Mutations in an antibody Fv against a RelE/ParE family toxin

The target is a type II toxin-antitoxin system RelE/ParE family toxin from Negativicutes.

Target sequence: MSSKFDIRFFQTASGRVPVQEYLDTLATTNKDSYITVLTYIKMLAKQGSMLGFPYVRKMQGNVWELRPKSERVLYCCIEGNTIYLLHAFSKKSNKTPAKELKTALQRYKQLIQG

Starting Fv, numbered sequentially along each chain: VH: QVQLQESGPGLVAPSQSLSITCTVSGFSLTSSNMNWVRQPPGKGLEWLGMIFGNGDAYYNSALKSRLSISKDNSKSQVFLKMNSLHTDDTARYYCARNTDEGMGYWGQGTTLTVSS VL: DIVLTQSPASLSASVGETVTITCRASGNIDDMLAWYQQKQGKSPQLLVYYDDELADGVPSRFSGSGSGTQYSLKINSLQPEDFGSYYCQHFELGQYTFGGGTKLEIK

The predicted pose of the binder on its target:
């Protein structure tokens, strides 16, 4: 059992940090949503995927979805209680679009292949 | 198989304290989030609080000052404590386990009567 | 805190009829809504989560819908086992809230 997780942001090969870019945009375009997403990330750091329904949902393989109201953050948990934030987007429907999940799965694959 | 069973004192005087125990089997409390819900006779459901697998608890904001939820993982027990009881606290008290869909497993509930 | 108002408070219907129960929220709750069924003398049972997804084992005659502040549970072709009380429930970080309930009685 772990009561604390280390939150890290996925970096692309070029050094971009897509979830940070998403958060920076949200902070200027929708401050209430930005605060909500940060609050959920803090809870994720404390509970991991044991935060549970309705705050998180398992997607495919090792990819999970954090559900801060109308925002979505796709993440994975790696050995040593490390959580990587892989991809984030604002939902337009209750179902996660296939392209968003595909992006997260590709980033997960890059992460574990080293 | 998953089982939940509530047990409590049945009858308590006003101003006293309540302790109700939820004993579980078929799963680990370290990997499950647990809820307490009550229902006064003839009335609707009221969520009281939850305890996460790691032991952190959250409470109904209207009742927070009187509630405490804790657990003993090794005994497979979750505890609800409530102080300063009123006759309005008379209800059936349930524990419930979250699944990936919501509160999917419920005990049968135990009745608490608060009466002088 | 979000308040959920259910309507009607009670409803009489016959087997085979289709009924709709509504749940109105005091603010936007997105898809963070569930429906529970409680038969007389029994514990509640989950029917619907994320406003329109059926829980495992729930018959397809049940359906949830809605958006924003207005949500509904529809029961097509009522069966004898569907009579009882229905509760909507909102969940947000650290707070779950139930609606006041709708009692569905056989006519």
């Amino acid at each position: 059992m772990s009561s604390k997780f280390d939150i890290r942001f996925f970096q692309t090969a070029s050094g971009r940090v897509p979830v940070q870019e998403y958060l920076d945009t949200l902070a200027t375009t929708n401050k209430d949503s930005y605060i909500t997403v940060l609050t959920y990330i803090k809870m994720l750091a404390k509970q991991g995927s044991m935060l549970g329904f309705p705050y998180v949902r398992k997607m495919q393989g090792n990819v999970w979805e954090l559900r801060p109201k109308s925002e979505r953050v796709l993440y994975c948990c790696i050995e040593g209680n490390t959580i990587y934030l892989l991809h984030a987007f604002s939902k337009k429907s209750n179902k996660t679009p296939a392209k968003e999940l595909k992006t997260a799965l590709q980033r997960y694959k890059q992460l574990i292949q080293g | 198989q998953v089982q939940l069973q509530e047990s409590g004192p049945g009858l308590v005087a006003p101003s006293q304290s309540l302790s109700i125990t939820c004993t579980v089997s078929g799963f680990s409390l370290t990997s499950s989030n647990m809820n307490w819900v009550r229902q006064p006779p003839g009335k609707g459901l009221e969520w009281l609080g939850m305890i996460f697998g790691n032991g952190d608890a959250y409470y109904n904001s209207a009742l927070k000052s009187r509630l405490s939820i804790s657990k003993d993982n090794s005994k497979s027990q979750v505890f609800l404590k409530m102080n300063s009881l009123h006759t309005d606290d008379t209800a059936r008290y349930y524990c419930a386990r979250n699944t990936d869909e919501g509160m999917g497993y419920w005990g049968q509930g135990t009745t608490l009567t608060v009466s002088s | 805190d979000i308040v959920l108002t259910q309507s009607p408070a009670s409803l009489s219907a016959s087997v085979g009829e289709t009924v709709t129960i509504t749940c109105r929220a005091s603010g936007n709750i997105d898809d963070m809504l569930a429906w529970y069924q409680q038969k007389q003398g029994k514990s509640p049972q989950l029917l619907v989560y994320y406003d329109d997804e059926l829980a495992d084992g729930v018959p397809s005659r049940f359906s949830g819908s809605g958006s924003g502040t207005q949500y509904s549970l529809k029961i097509n072709s009522l069966q004898p086992e569907d009579f009882g009380s229905y509760y909507c429930q909102h969940f947000e970080l650290g707070q779950y809230t139930f609606g006041g309930g709708t009692k569905l009685e056989i006519k």

All structures and outcomes here are computed predictions, and none is a laboratory measurement.

1. Heavy T30N, heavy D56L and light Y50N are predicted to destabilize the complex greatly. In the starting design, heavy Asp56 forms a salt bridge with target Lys46 and a hydrogen bond to Gln47. Light Tyr50 lies against target Phe53, Pro54 and Arg67, hydrogen bonding to Arg67 and the Pro54 backbone, while heavy Thr30 only grazes target Met50. The variant cannot be placed reliably, but losing the charge and the ring is a plausible cause.

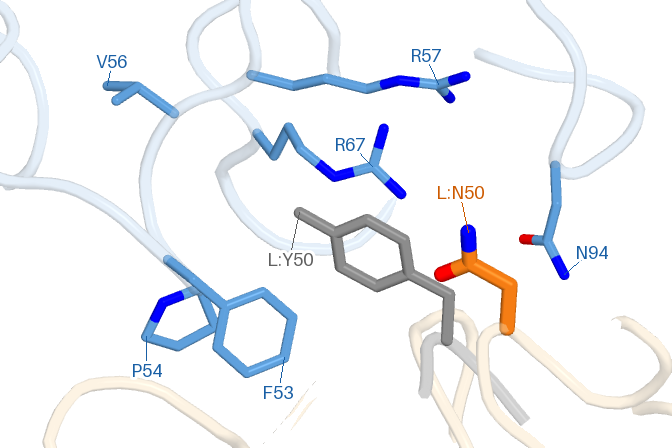
Light Y50N near target Phe53, Pro54 and Arg67, with the old side chain gray, the new one orange and target residues blue. Throughout, dashed lines are the polar contacts of just the one model drawn; only those that persist from model to model count as bonds in the text.

2. Heavy D100M with light Y49W gives a large predicted loss. Light Tyr49, a framework residue, rests on target Phe53, which heavy Asp100 in CDR-H3 just reaches. Larger side chains may crowd this ring, although there is no dependable model of the variant to show it.

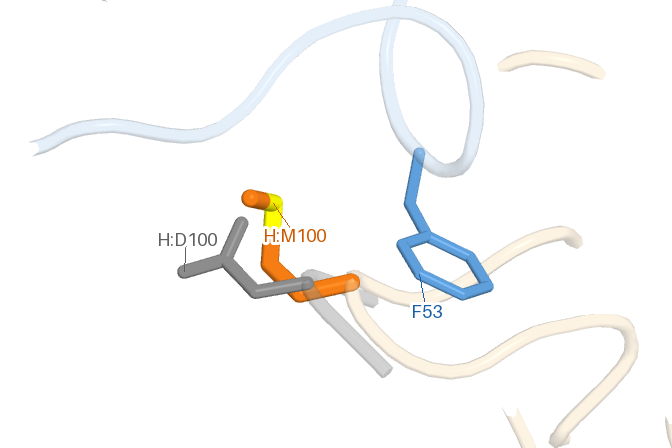
Heavy D100M beside target Phe53.

3. With heavy S31L, N33H and G102M, predicted affinity falls sharply. Heavy Asn33 hydrogen bonds to the backbone of target Leu51, while heavy Ser31 and Gly102 brush target Met50 and Phe53, respectively. The new contacts are uncertain. A bond to the backbone demands precise geometry, which histidine may not reproduce, but the other two mutations also add bulk.

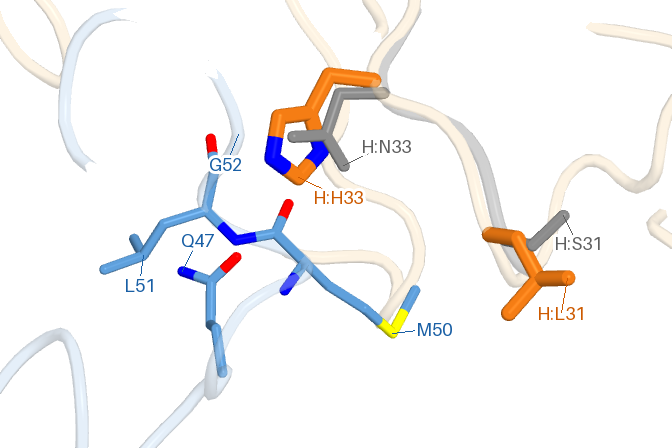
Heavy N33H and S31L with target Gln47, Met50, Leu51 and Gly52.

4. A variant carrying heavy S31I, heavy T99Y and light G94L is predicted to bind worse. The backbone of light Gly94 hydrogen bonds to target Tyr55, whereas the two heavy residues make only marginal contact. Leucine could restrict a loop shape that glycine allows, though the variant's placement is too uncertain to confirm this.

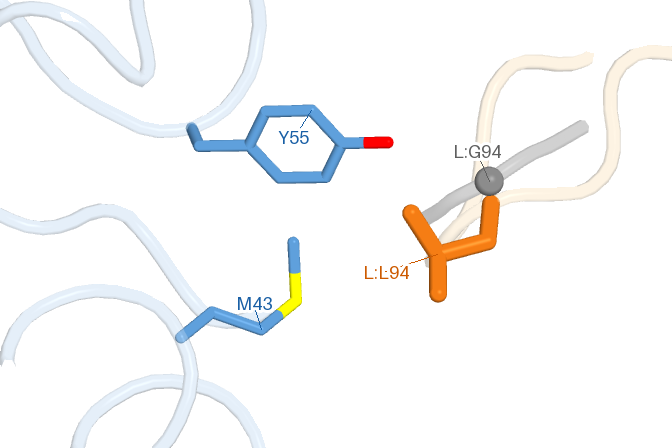
Light G94L near target Met43 and Tyr55.

5. Heavy Y58F, light D30Y and light Y96W give a large predicted gain, making this the best design so far. Light Tyr30 lies against target Lys69, which aspartate hardly reached. Light Trp96 covers target Phe53 as well as Pro54, and heavy Phe58 keeps the contact with target Met43 without a hydroxyl. Heavy Phe52 also gains contact with target Tyr55. The broader packing seems to outweigh the loss of hydrogen bonds from heavy Asn54 and Asp56 to target Gln47, and of light Asp31's salt bridge to target Arg67. No single mutation can take the credit.

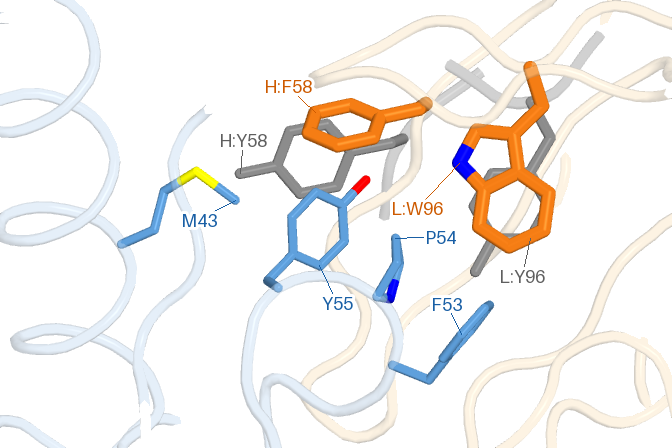
Light Y96W and heavy Y58F with target Met43, Phe53, Pro54 and Tyr55.

6. Heavy F58Y, light Y30D and light F91I make a much poorer predicted binder. The restored heavy Tyr58 has no lasting contact with target Met43, and light Asp30 trades packing against target Lys69 for a hydrogen bond to the Ser70 backbone. Light Ile91 still meets target Phe53 and Pro54, but light Trp96 loses Phe53. New hydrogen bonds, including ones from heavy Asn33 and Asn54, apparently do not repay the lost packing.

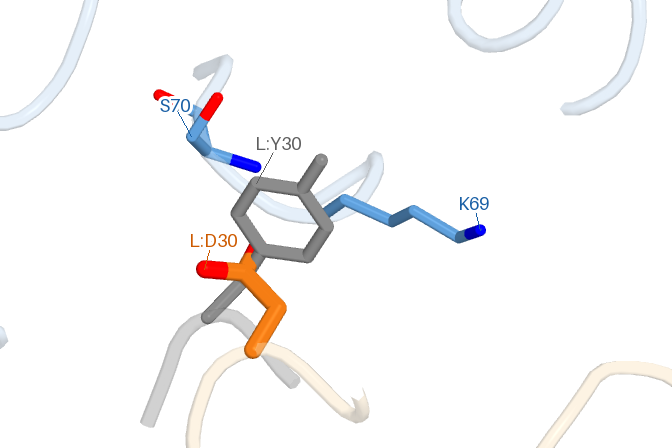
Light Y30D beside target Lys69 and Ser70.

7. Heavy N98E and light Y30I are predicted to destabilize the complex strongly. Isoleucine is hydrophobic but lacks the flat ring that light Tyr30 lays against target Lys69. Heavy Asn98 only skims target Phe53, and glutamate would bring a charge near that nonpolar ring. Either could matter, and the variant has no trustworthy pose to help separate them.

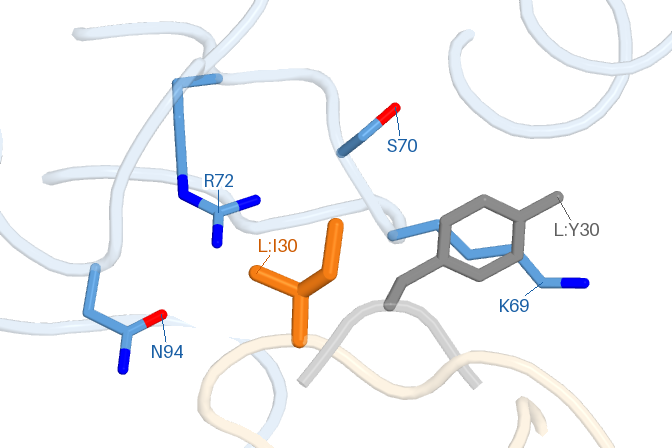
Light Y30I with target Lys69, Ser70, Arg72 and Asn94.

8. After light I29V, Y30D and F91L, predicted affinity falls. Light residue 29 stays out of contact, and light Leu91 preserves the packing against target Phe53 and Pro54. Light Asp30 gives up target Lys69 for a salt bridge with Lys91. Elsewhere, heavy Asn54 and Asp56 regain hydrogen bonds to target Gln47, heavy Phe52 loses target Tyr55, and light Tyr50 loses its bond to the target Pro54 backbone. Added polar contacts again seem a poor exchange for aromatic packing.

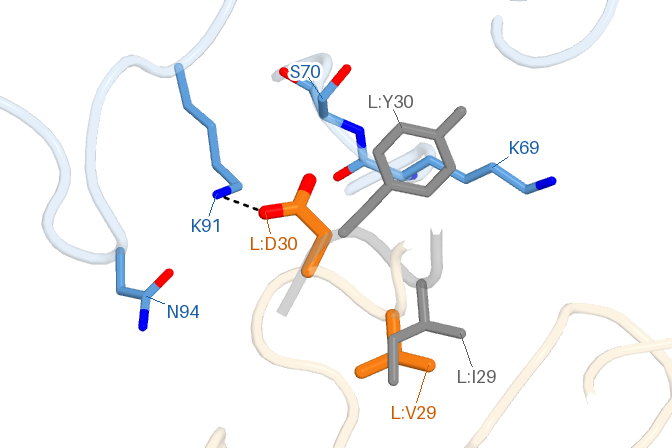
Light Y30D and I29V with target Lys69, Ser70, Lys91 and Asn94.

9. Combining heavy E101V, heavy G102Y and light D31H brings a large predicted loss. In the best design so far, light Asp31 pairs with target Lys91 and rests against Asn94, while both heavy residues sit at the fringe of target Phe53. The new contacts cannot be assigned, but histidine removes the negative charge, and tyrosine may not fit where glycine does.

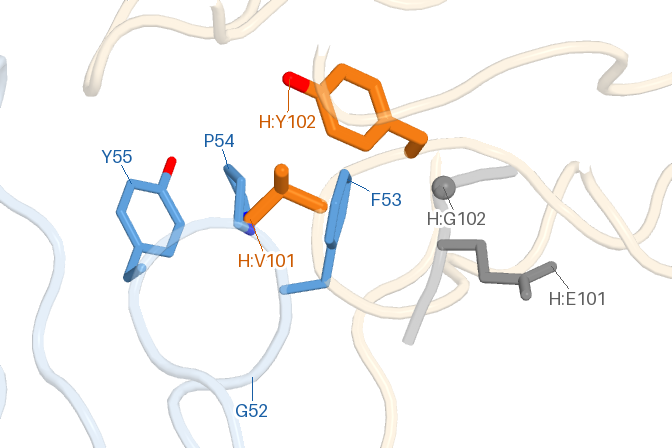
Heavy E101V and G102Y, laid onto the earlier design's pose, near target Gly52, Phe53, Pro54 and Tyr55.

10. With heavy G53A, light I29V and light E92G, predicted affinity rises, and this becomes the best design so far. Heavy residue 53 and light residue 29 make no steady target contact before or after, and light residue 92 remains marginal to target Tyr55. Light Tyr50 loses a backbone hydrogen bond to target Asn94. The contacts do not explain the gain.

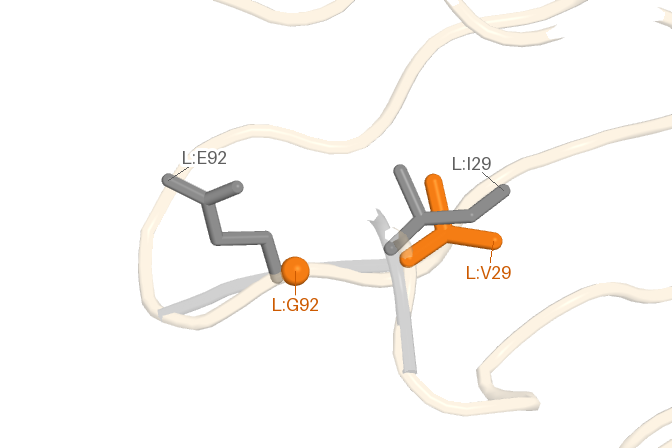
Light E92G and I29V, with no target residue close enough to be drawn.

11. The heavy D100P and G102T variant is predicted to bind far worse. Heavy Pro100 now sits against target Gly52 and Phe53, where aspartate only grazed Phe53, and heavy Thr102 loses glycine's faint contact with that ring. Light Tyr50 recovers its bond to target Asn94, but light Trp96 loses target Phe53. A stiffer or reshaped CDR-H3 may disturb the way the light chain holds this ring.

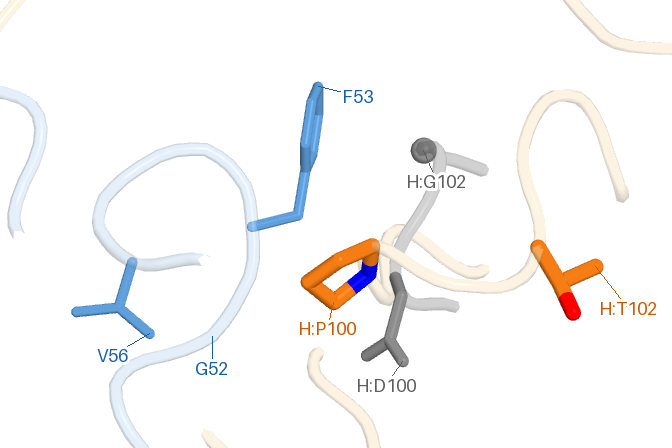
Heavy D100P and G102T with target Gly52, Phe53 and Val56.

12. Heavy N54K, heavy G102W and light D31Q lower predicted affinity steeply. Heavy Asn54 lies against target Gln47, and a lysine there could be repelled by nearby target Lys46. Neutral glutamine cannot keep light Asp31's salt bridge to target Lys91, and tryptophan adds considerable bulk near target Phe53. Without a reliable pose, all three remain possible causes.

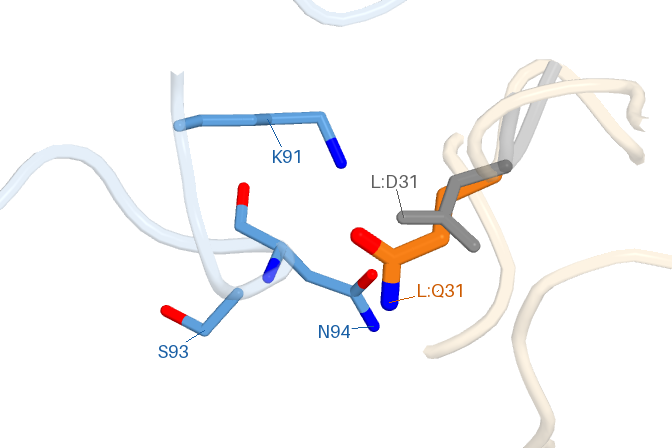
Light D31Q, laid onto the earlier design's pose, near target Lys91, Ser93 and Asn94.

13. Heavy D100T, E101K and G102F yield a far poorer predicted binder. Each original residue has only a glancing contact with target Phe53, and the variant's contacts are unresolved. Since every mutation lies in CDR-H3, this loop appears to matter more than its contacts suggest, perhaps through its shape or its negative charge beside a basic target.

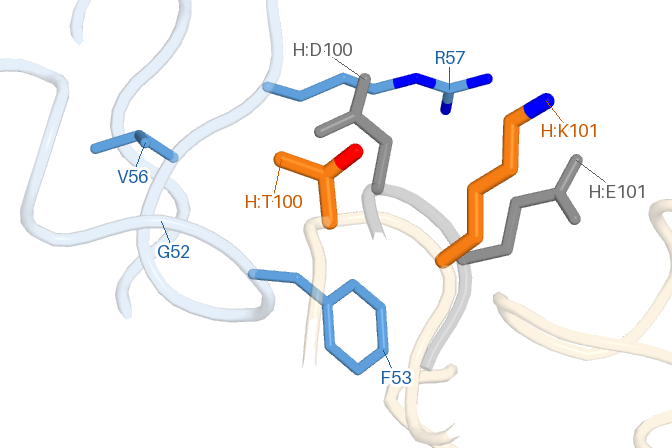
Heavy E101K and D100T, laid onto the earlier design's pose, near target Gly52, Phe53, Val56 and Arg57.

14. Light M32Q and F91T are predicted to stabilize the complex, and both are carried into the best design so far. Light Met32 only brushes target Tyr40, Arg67 and Lys69, whereas light Gln32 settles against target Pro54. Light Thr91 keeps target Pro54 but gives up Phe53. Light Asp31 adds salt bridges to target Arg67 and Arg72, while light Tyr50 loses its bond to the target Pro54 backbone. The two mutations may together let light Asp31 sit closer to the basic patch.

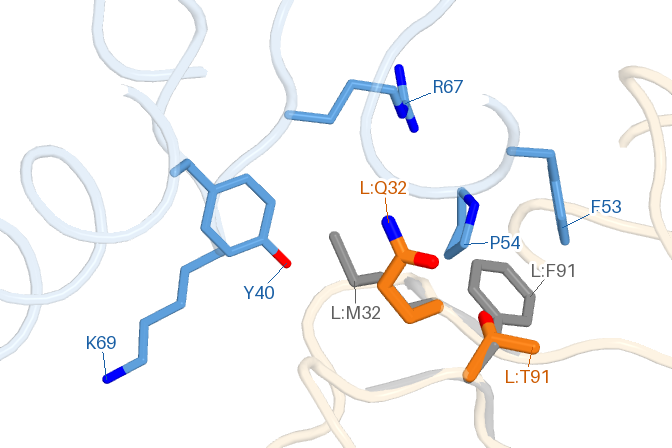
Light F91T and M32Q with target Tyr40, Phe53, Pro54, Arg67 and Lys69.

15. Heavy D56W with heavy T99W produces a large predicted loss. The first removes the salt bridge to target Lys46, and the second puts a bulky ring where threonine scarcely reaches target Phe53. The model cannot place this variant with confidence. As in trial 1, the result is consistent with a need for an acid at heavy position 56, though neither trial isolates it.

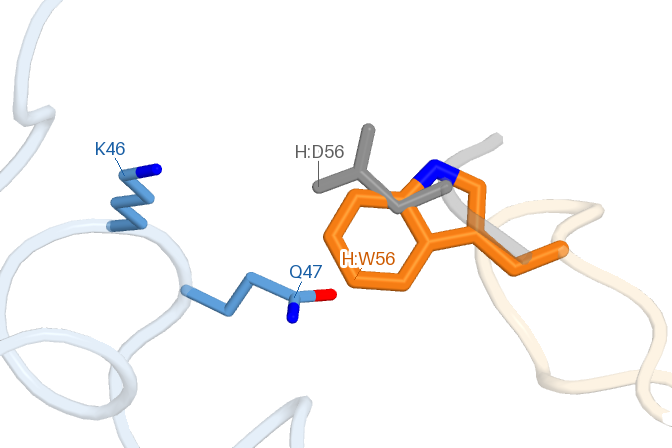
Heavy D56W beside target Lys46 and Gln47.

16. With heavy M50R, heavy E101F and light E53W, the Fv is predicted to bind much worse. Heavy Met50 lies against target Tyr55, light Glu53 pairs with target Arg57, and heavy Glu101 skims target Phe53. No dependable pose emerges, but removing two acids and putting arginine at a packing position probably suits this positively charged surface poorly.

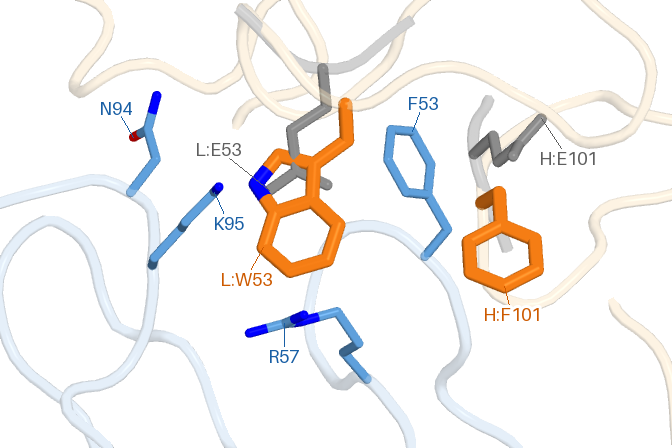
Light E53W and heavy E101F with target Phe53, Arg57, Asn94 and Lys95.

17. Heavy E101W, light D31R and light T91W are predicted to destabilize the complex severely. Light Asp31 bridges to target Arg67, Arg72 and Lys91, so arginine would face like charges. The tryptophans replace light Thr91, which rests on target Pro54, and heavy Glu101, at the edge of target Phe53. Repulsion and crowding are both plausible, although the new arrangement is uncertain.

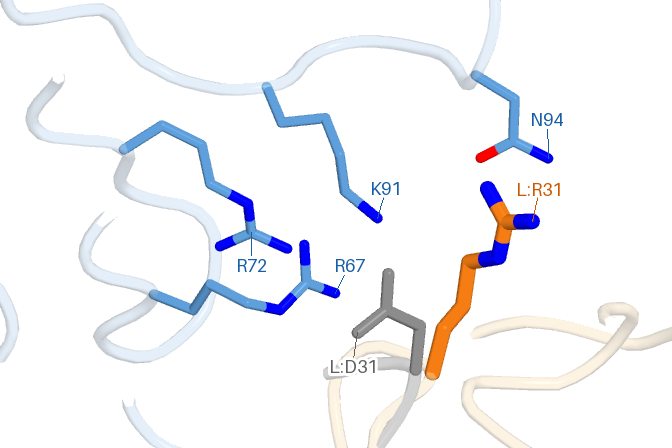
Light D31R, laid onto the earlier design's pose, near target Arg67, Arg72, Lys91 and Asn94.

The best design overall comes from trial 14. It carries heavy G53A and Y58F with light I29V, D30Y, M32Q, F91T, E92G and Y96W. Its interface is modelled with confidence, and it is predicted to bind far better than the starting Fv.

Final design: VH: QVQLQESGPGLVAPSQSLSITCTVSGFSLTSSNMNWVRQPPGKGLEWLGMIFANGDAFYNSALKSRLSISKDNSKSQVFLKMNSLHTDDTARYYCARNTDEGMGYWGQGTTLTVSS VL: DIVLTQSPASLSASVGETVTITCRASGNVYDQLAWYQQKQGKSPQLLVYYDDELADGVPSRFSGSGSGTQYSLKINSLQPEDFGSYYCQHTGLGQWTFGGGTKLEIK

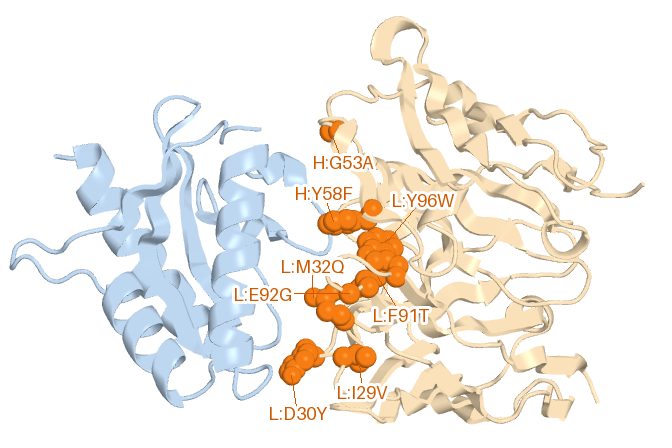
The whole final complex, with the target pale blue, the binder pale orange and side chains that differ from the start as orange spheres.

The predictions favor aromatic packing around target Phe53 and Pro54, supplied by light Tyr49, Tyr50 and Trp96. Light positions 32 and 91 need no ring, since glutamine and threonine together serve well against target Pro54. Nonpolar side chains cover the neighboring surface: heavy Phe58 and light Leu93 on target Met43, and heavy Met50 and Phe52 on target Tyr55. Tyrosine is favored at light position 30, against target Lys69. Heavy Asn33 provides a short polar side chain that bonds to the target Leu51 backbone.

Around this packing, the predictions favor acids opposite the target's basic residues: light Asp31 for Arg67, Arg72 and Lys91, light Glu53 for Arg57, and heavy Asp56 for Lys46. They disfavor removing these charges, trading aromatic packing for extra hydrogen bonds, and remodelling heavy residues 98 to 102, where every variant tried is a predicted loss. Because each trial combines mutations, the preference at any one position remains an inference.